Designing a minibinder against a YbjN domain-containing protein

Target, a YbjN domain-containing protein from Cyanophyceae: MSSRLESDIVQMLNEDGWNLVPDKKQGLYVTSFEGENGIYQLYLNVMNLDNQLLITYSYIPIKSPKDKIAAVALLLNKINRELYFGNFEIDYTNGEIAFRNGMHFLGEEFTKYMAVNTISSCAFTVDKYFPAIKFLINTKISPEDALKQVKRDRSSP

Starting minibinder, 86 residues: MKTVTIEMTKKDLKKVVKAMKDVLKDKGAELVKFEYGGDLLAYYSDKTQKFVVVIFDPDDFNKNVELYLTEKEYEKLIKIFEKYLN

Co-folded model of the target and the binder:
């Protein structure tokens, strides 16, 4: 029952050209997205909790060194306050930075458009903010100044 | 002491001049990616009250040079780049 829905979601996304393949070791689906600013792994998981969930996430393709973790966390919080959906997070133990986005749906009313929007939002949000994160990690730039280079297309101040 | 070597086409240099002028005007930040690798970030630092130009190595993004410039120095750098366009 839930496995058929998972297959339908993956098929819908692959018809849209996302090229999701199973990752046997993690029990989820993975694809590669080439954005304007980098290449990212996108992960998709369909979870059957209370109601059906589509979770998409991706990692920023660099880790924060320990001495930058606090500054990165501050930058990510500033970014998250401007997002309508999803959030960035950083693992303080290893400096891994991820973006997670999800959709809660009720089975038969699920559409291809809803799935595509969820994965697209994940892919484009990671690509949009990767330069700010990269510059913060690799230069003396402040979190505030790093965020200024991000184009304000859809942000609400 | 860090050094970075980059190759700029005329098209790259036009983008750099435009980006640096935009930052001069609005005190924001602009990124230019070079055709043969490397990046230039220009921004205004509110903390130091200086214009900053960062040039990233094409082979190692951890390797970069940061220039902290007064407004006058920054304007001079723009004019130098403009001369190479003509």
């Amino acid at each position: 029952m839930s496995s058929r829905l998972e297959s339908d979601i993956v098929q819908m996304l692959n018809e849209d050209g996302w090229n999701l393949v199973p990752d046997k070791k993690q029990g989820l689906y993975v694809t590669s997205f080439e954005g304007e600013n980098g290449i990212y792994q996108l992960y998709l998981n369909v979870m059957n909790l209370d109601n059906q969930l589509l979770i998409t996430y991706s990692y920023i393709p660099i880790k924060s060194p320990k001495d930058k973790i606090a500054a990165v966390a501050l930058l990510l919080n500033k970014i998250n306050r401007e997002l309508y959906f999803g959030n960035f997070e950083i693992d303080y133990t290893n400096g891994e930075i991820a973006f997670r986005n999800g959709m809660h749906f009720l089975g038969e009313e699920f559409t291809k458009y809803m799935a595509v929007n969820t994965i697209s939002s994940c892919a484009f949000t990671v690509d949009k903010y990767f330069p700010a994160i990269k510059f913060l990690i690799n230069t003396k730039i402040s979190p505030e100044d790093a965020l200024k280079q991000v184009k304000r297309d859809r942000s609400s101040p | 002491m860090k050094t970075v070597t980059i190759e700029m086409t005329k098209k790259d240099l036009k983008k750099v001049v435009k980006a640096m002028k935009d930052v001069l005007k609005d005190k924001g930040a602009e990124l230019v990616k070079f055709e043969y690798g490397g990046d230039l970030l220009a921004y205004y630092s509110d903390k130091t009250q200086k214009f900053v130009v960062v040039i990233f190595d094409p082979d190692d993004f951890n390797k970069n040079v940061e220039l902290y410039l007064t407004e006058k120095e920054y304007e001079k750098l723009i004019k130098i780049f403009e001369k190479y366009l003509n």

The target site offers a hydrophobic patch around Phe135, Thr139 and Ile141, along with charged and polar residues such as Asn37, Lys134, Asn138, Asp145 and Lys148. The binder meets it mainly with beta strands and loops. All structures and binding outcomes here are computer predictions, not measurements. Each variant is built on and compared with the baseline, the best design so far. Every change is to the binder.

1. If the F56H variant were built, would it be expected to outbind the baseline? Prediction: Probably not; they come out about even. The binder's Phe56, on strand 3, rests against target Phe135 and Thr139. Histidine keeps the Phe135 contact and trades Thr139 for Lys134. Elsewhere the binder gains packing but loses hydrogen bonds to target Lys148 and Glu36. These shifts may cancel, and Phe56 stays.

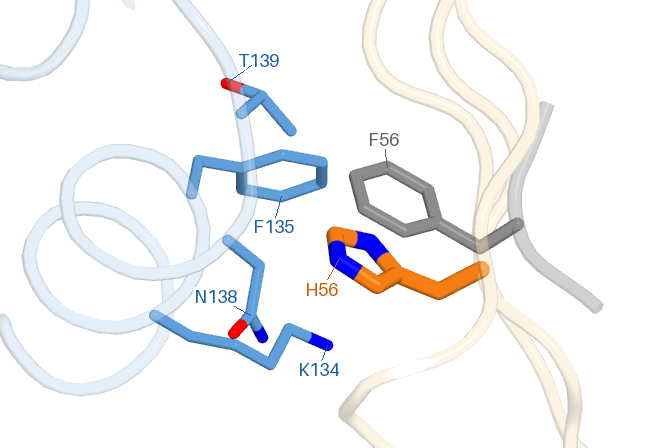
F56H, with the old side chain gray, the new one orange, and target Lys134, Phe135, Asn138 and Thr139 blue. Here and below, any dashes link polar atoms that lie close in one sampled model; the text goes by what most predictions agree on, which may be fewer bonds.

2. True or false: A29V strengthens predicted binding. Prediction: False; binding gets far weaker. The binder's Ala29, on strand 1, lies against target Lys148 and Gln149. With valine, the binder cannot be placed reliably on the target. A space that suits a methyl group may be too tight for a branched side chain.

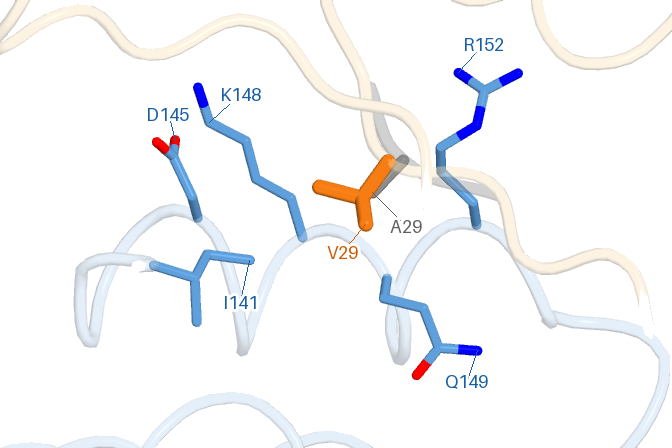
A29V with target Ile141, Asp145, Lys148, Gln149 and Arg152.

3. Does S45R improve or worsen modelled binding? Prediction: It worsens it greatly. The binder's Ser45, on strand 2, only grazes target Asp145. Arginine could in principle pair with that acid, but no dependable complex emerges. Its bulk, or repulsion from target Lys148, may be responsible.

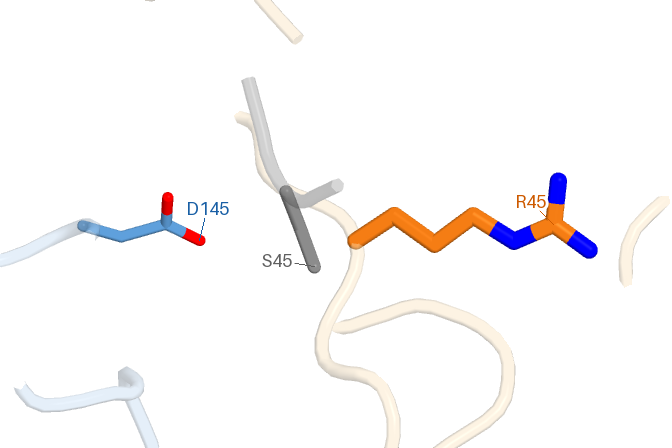
S45R with target Asp145.

4. Would a variant with F61L, N62E, N64S and E66Y be expected to beat the baseline? Prediction: Probably not; it falls far short. In the baseline, binder Phe61 leans on target Lys134 and Asn138, while binder Asn62 brushes the latter. Binder Asn64 and Glu66 hydrogen-bond to the target backbone at Asn138 and Lys140, respectively. The variant's placement is uncertain. Disrupting those strand 4 bonds is a plausible cause, but no single change can be blamed.

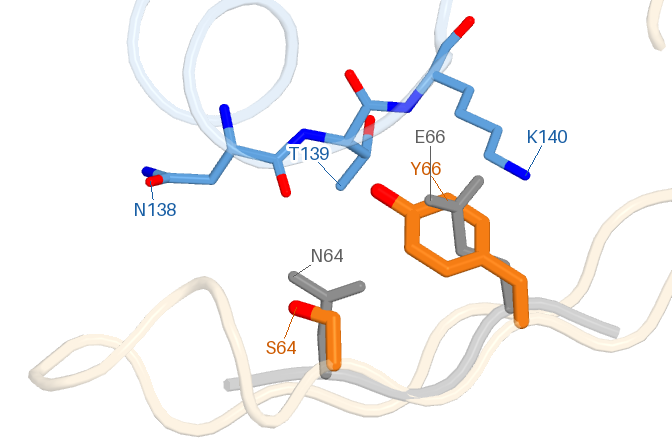
E66Y and N64S, laid onto the earlier design's pose, with target Asn138, Thr139 and Lys140.

5. True or false: L41Y, F56Y, N62L and N64L together strengthen computed binding. Prediction: False; binding is much weaker. Binder Leu41 and Phe56 both press on target Phe135, and tyrosines may crowd that patch or bury unpaired hydroxyls. The new leucines also remove polar groups near target Asn138. With no trustworthy complex, these explanations remain guesses.

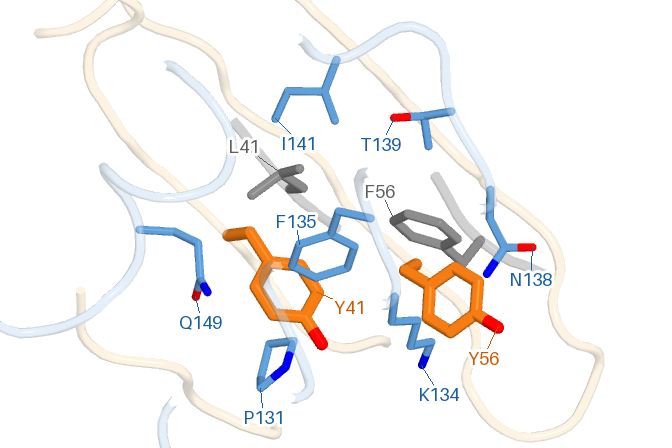
L41Y and F56Y, laid onto the earlier design's pose, with target Pro131, Lys134, Phe135, Asn138, Thr139, Ile141 and Gln149.

6. Does D46H help or hurt predicted binding? Prediction: It hurts it. The binder's loop residue Asp46 forms a salt bridge with target Lys148 while sitting near the like-charged target Asp145. Mostly neutral histidine leaves the binding arrangement unclear. Losing the bridge probably costs more than easing the repulsion returns.

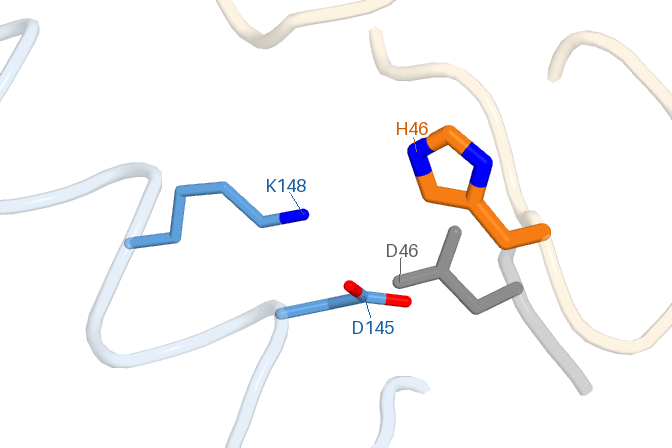
D46H with target Asp145 and Lys148.

7. If K27I, A29N, S45V and F56A were combined, should the variant outbind the baseline? Prediction: Probably not; it trails by a wide margin. No convincing fit is found. Binder Lys27 bonds to target Lys148 through its backbone, which isoleucine could also do, and binder Ser45 has little contact to lose. Crowding at binder position 29, as suspected with valine, or removing the ring that covers target Phe135 seems likelier, though neither is isolated here.

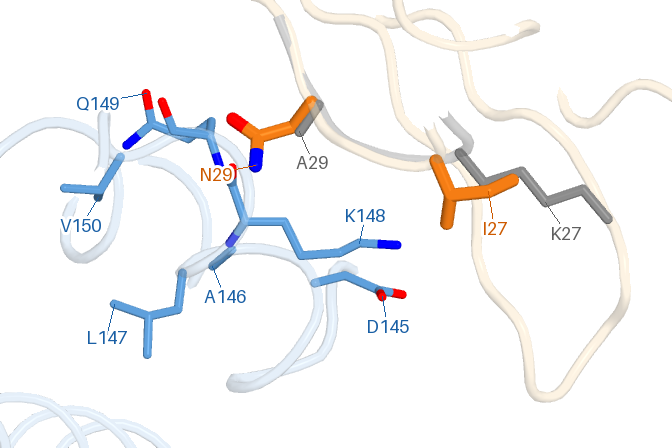
A29N and K27I, laid onto the earlier design's pose, with target Asp145, Ala146, Leu147, Lys148, Gln149 and Val150.

8. True or false: K33M tightens modelled binding. Prediction: False; binding weakens sharply. The binder's Lys33, on strand 1, hydrogen-bonds to target Asn37 and the backbone of target Glu36. Methionine has similar reach but no amino group, and the variant has no well-defined position on the target. A polar link to this target loop appears to matter.

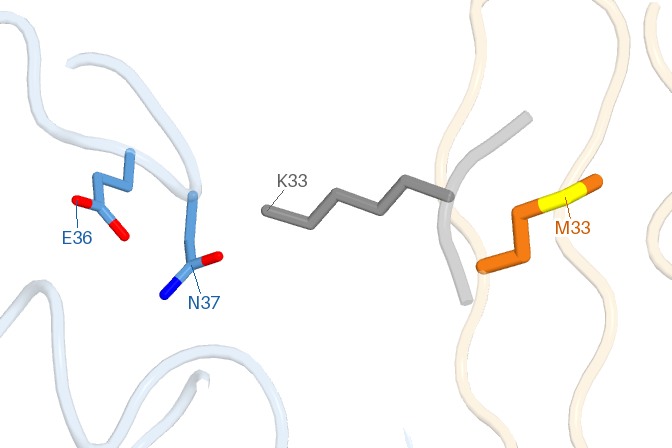
K33M with target Glu36 and Asn37.

9. Can you tell whether D39E improves or worsens predicted binding? Prediction: It improves it, and D39E joins the baseline. At binder position 39, on strand 2, both aspartate and glutamate form a salt bridge with target Lys134, so the contacts alone do not explain the gain. The extra methylene may let the charges meet with less strain.

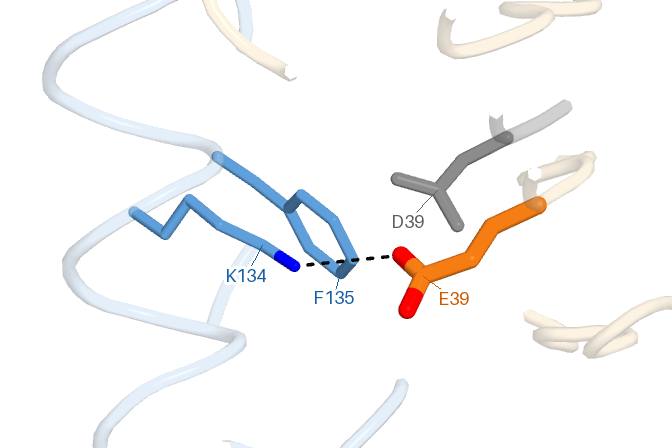
D39E with target Lys134 and Phe135.

10. Would a variant carrying K27Q, G28Q, S45H and N64Q be expected to beat the baseline? Prediction: Probably not; it falls short. Binder Gln28 gains a hydrogen bond to target Arg152, binder His45 meets target Lys140, and binder Gln64 keeps the bond to target Asn138. However, binder positions 27 and 29 lose their hold on target Lys148, and binder Lys33 loses its bond to target Glu36. Binder Tyr43 also swaps target Asp145 for Thr139 and Lys140. The new contacts apparently do not repay these losses.

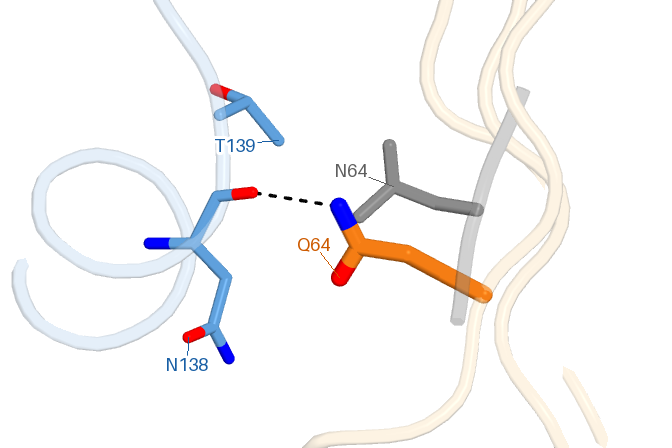
N64Q with target Asn138 and Thr139.

11. True or false: E30D strengthens computed binding. Prediction: True, binding improves, and E30D is carried forward. The binder's Glu30, on strand 1, only skims target Arg152 and Arg154. The shorter aspartate settles against Arg152 in a salt bridge, and the backbone of binder Ala29 gains a hydrogen bond to the same arginine. Since the charge is unchanged, better positioning is the likely reason.

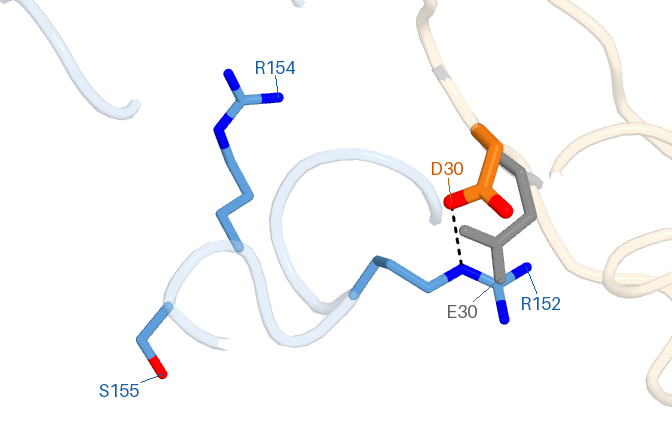
E30D with target Arg152, Arg154 and Ser155.

12. Do E39I, D46L, F56L and N62R together improve or worsen modelled binding? Prediction: They worsen it severely. The binder gives up the acids that pair with target Lys134 and Lys148, loses a ring against target Phe135, and adds a positive charge near a lysine-rich surface. No credible complex results. The lost salt bridges probably contribute, but the effects cannot be separated.

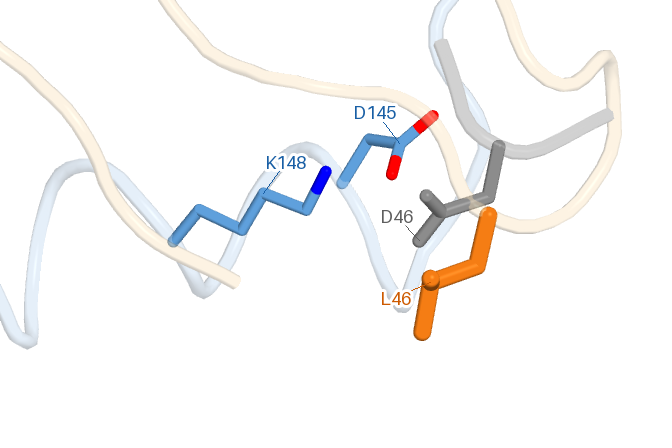
D46L, laid onto the earlier design's pose, with target Asp145 and Lys148.

13. If a variant with V23P, D26L, D30N and E39L were built, should it outbind the baseline? Prediction: Probably not; it lands far behind. Binder Asp26 and Asp30 pair with target Arg152, and binder Glu39 with target Lys134. The variant erases those charges, and how it would dock is unresolved. Proline at binder position 23, which hardly reaches the target, may also distort helix 1.

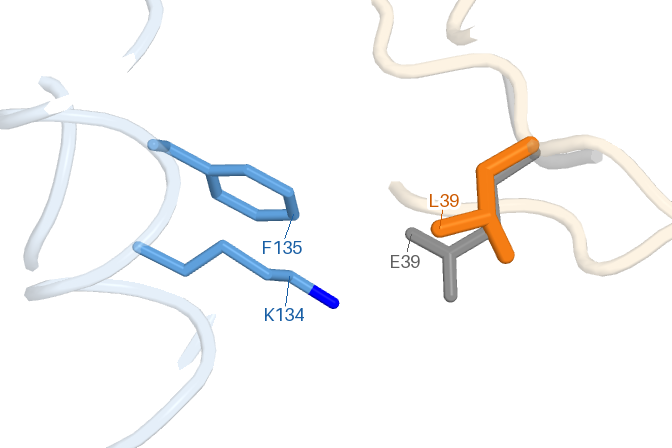
E39L, laid onto the earlier design's pose, with target Lys134 and Phe135.

14. True or false: F61L alone strengthens predicted binding. Prediction: False; binding is essentially unchanged, and the baseline stands. In this binder loop, leucine rests on target Lys134 just as phenylalanine does. The lysine's hydrocarbon stem seems not to need an aromatic partner, which suggests that F61L by itself does not account for variant 4.

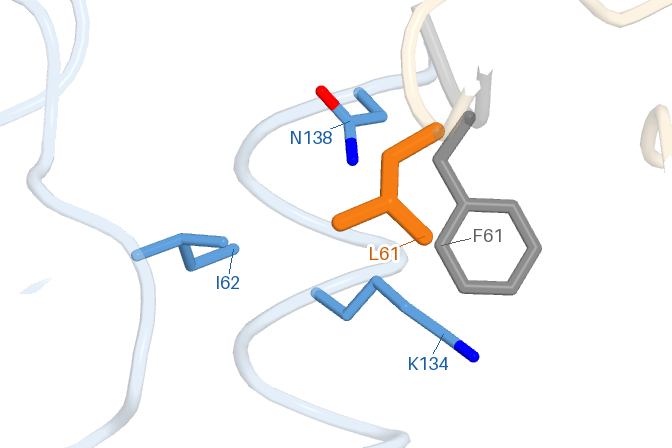
F61L with target Ile62, Lys134 and Asn138.

15. Does E39S improve or worsen computed binding? Prediction: It worsens it. The salt bridge from binder Glu39 to target Lys134 disappears, and the short, neutral serine makes no lasting contact with the target. Taken with D39E, this suggests that both charge and reach count here.

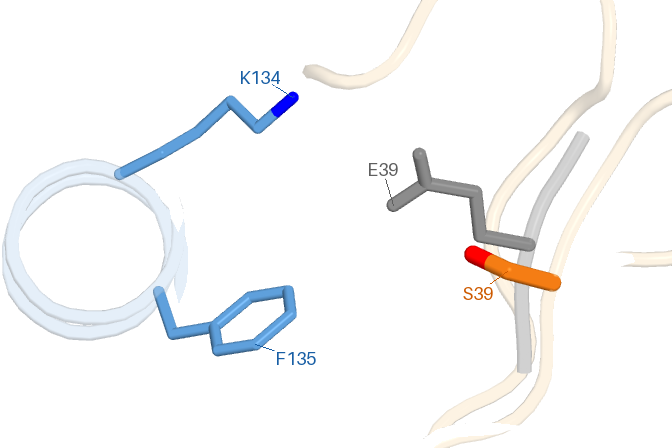
E39S with target Lys134 and Phe135.

16. Would a variant with L31S, Q49E, F61L and N62T be expected to beat the baseline? Prediction: Most likely, yes, and all four changes are kept. Binder Ser31 still touches target Phe135 but gives up target Gln149, and binder Leu61 reaches target Asn138 as well as Lys134. Binder Thr62 remains at the fringe, while position 49 has no stable target contact before or after. Elsewhere, binder Glu39 gains packing against target Phe135, and binder Leu41 leaves target Gln149. Binder Lys33 now bonds to the backbone of target Asn37, though it nears the like-charged target Lys134. A subtle reseating may explain the gain, but the contacts single out no one change.

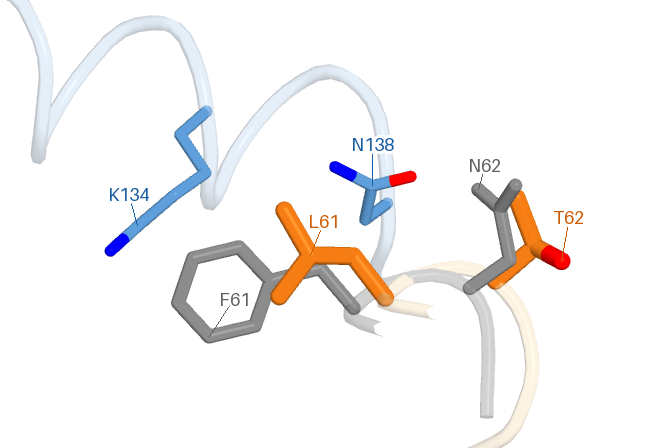
F61L and N62T with target Lys134 and Asn138.

The best design overall is variant 16, which carries E30D, L31S, D39E, Q49E, F61L and N62T. It is predicted to bind far better than the starting design, and its interface is modelled with confidence.

Final sequence: MKTVTIEMTKKDLKKVVKAMKDVLKDKGADSVKFEYGGELLAYYSDKTEKFVVVIFDPDDLTKNVELYLTEKEYEKLIKIFEKYLN

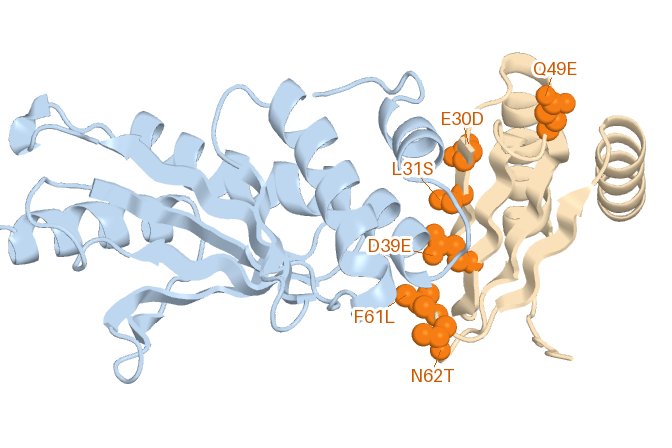
The whole final complex, with the target pale blue, the binder pale orange, and side chains that differ from the start as orange spheres.

What does this target want from a binder? The predictions favor acids of the right length facing its basic residues: binder Glu39 for target Lys134, binder Asp46 for target Lys148, and binder Asp26 and Asp30 for target Arg152. The favored design covers target Phe135, Thr139 and Ile141 with the hydrophobic side chains of binder Leu41, Tyr43, Val54 and Phe56. It also keeps the binder's small Ala29 and Ser45, and the hydrogen bonds from its Lys33, Asn64 and Glu66, although the last two are changed only in groups. There is some latitude at binder position 56, which tolerates histidine, and at 61, which accepts leucine.

The predictions disfavor added bulk at binder position 29, arginine at 45, methionine at 33, and neutral replacements for the acids at 39 and 46. They also caution against gaining new contacts at the expense of those with target Lys148.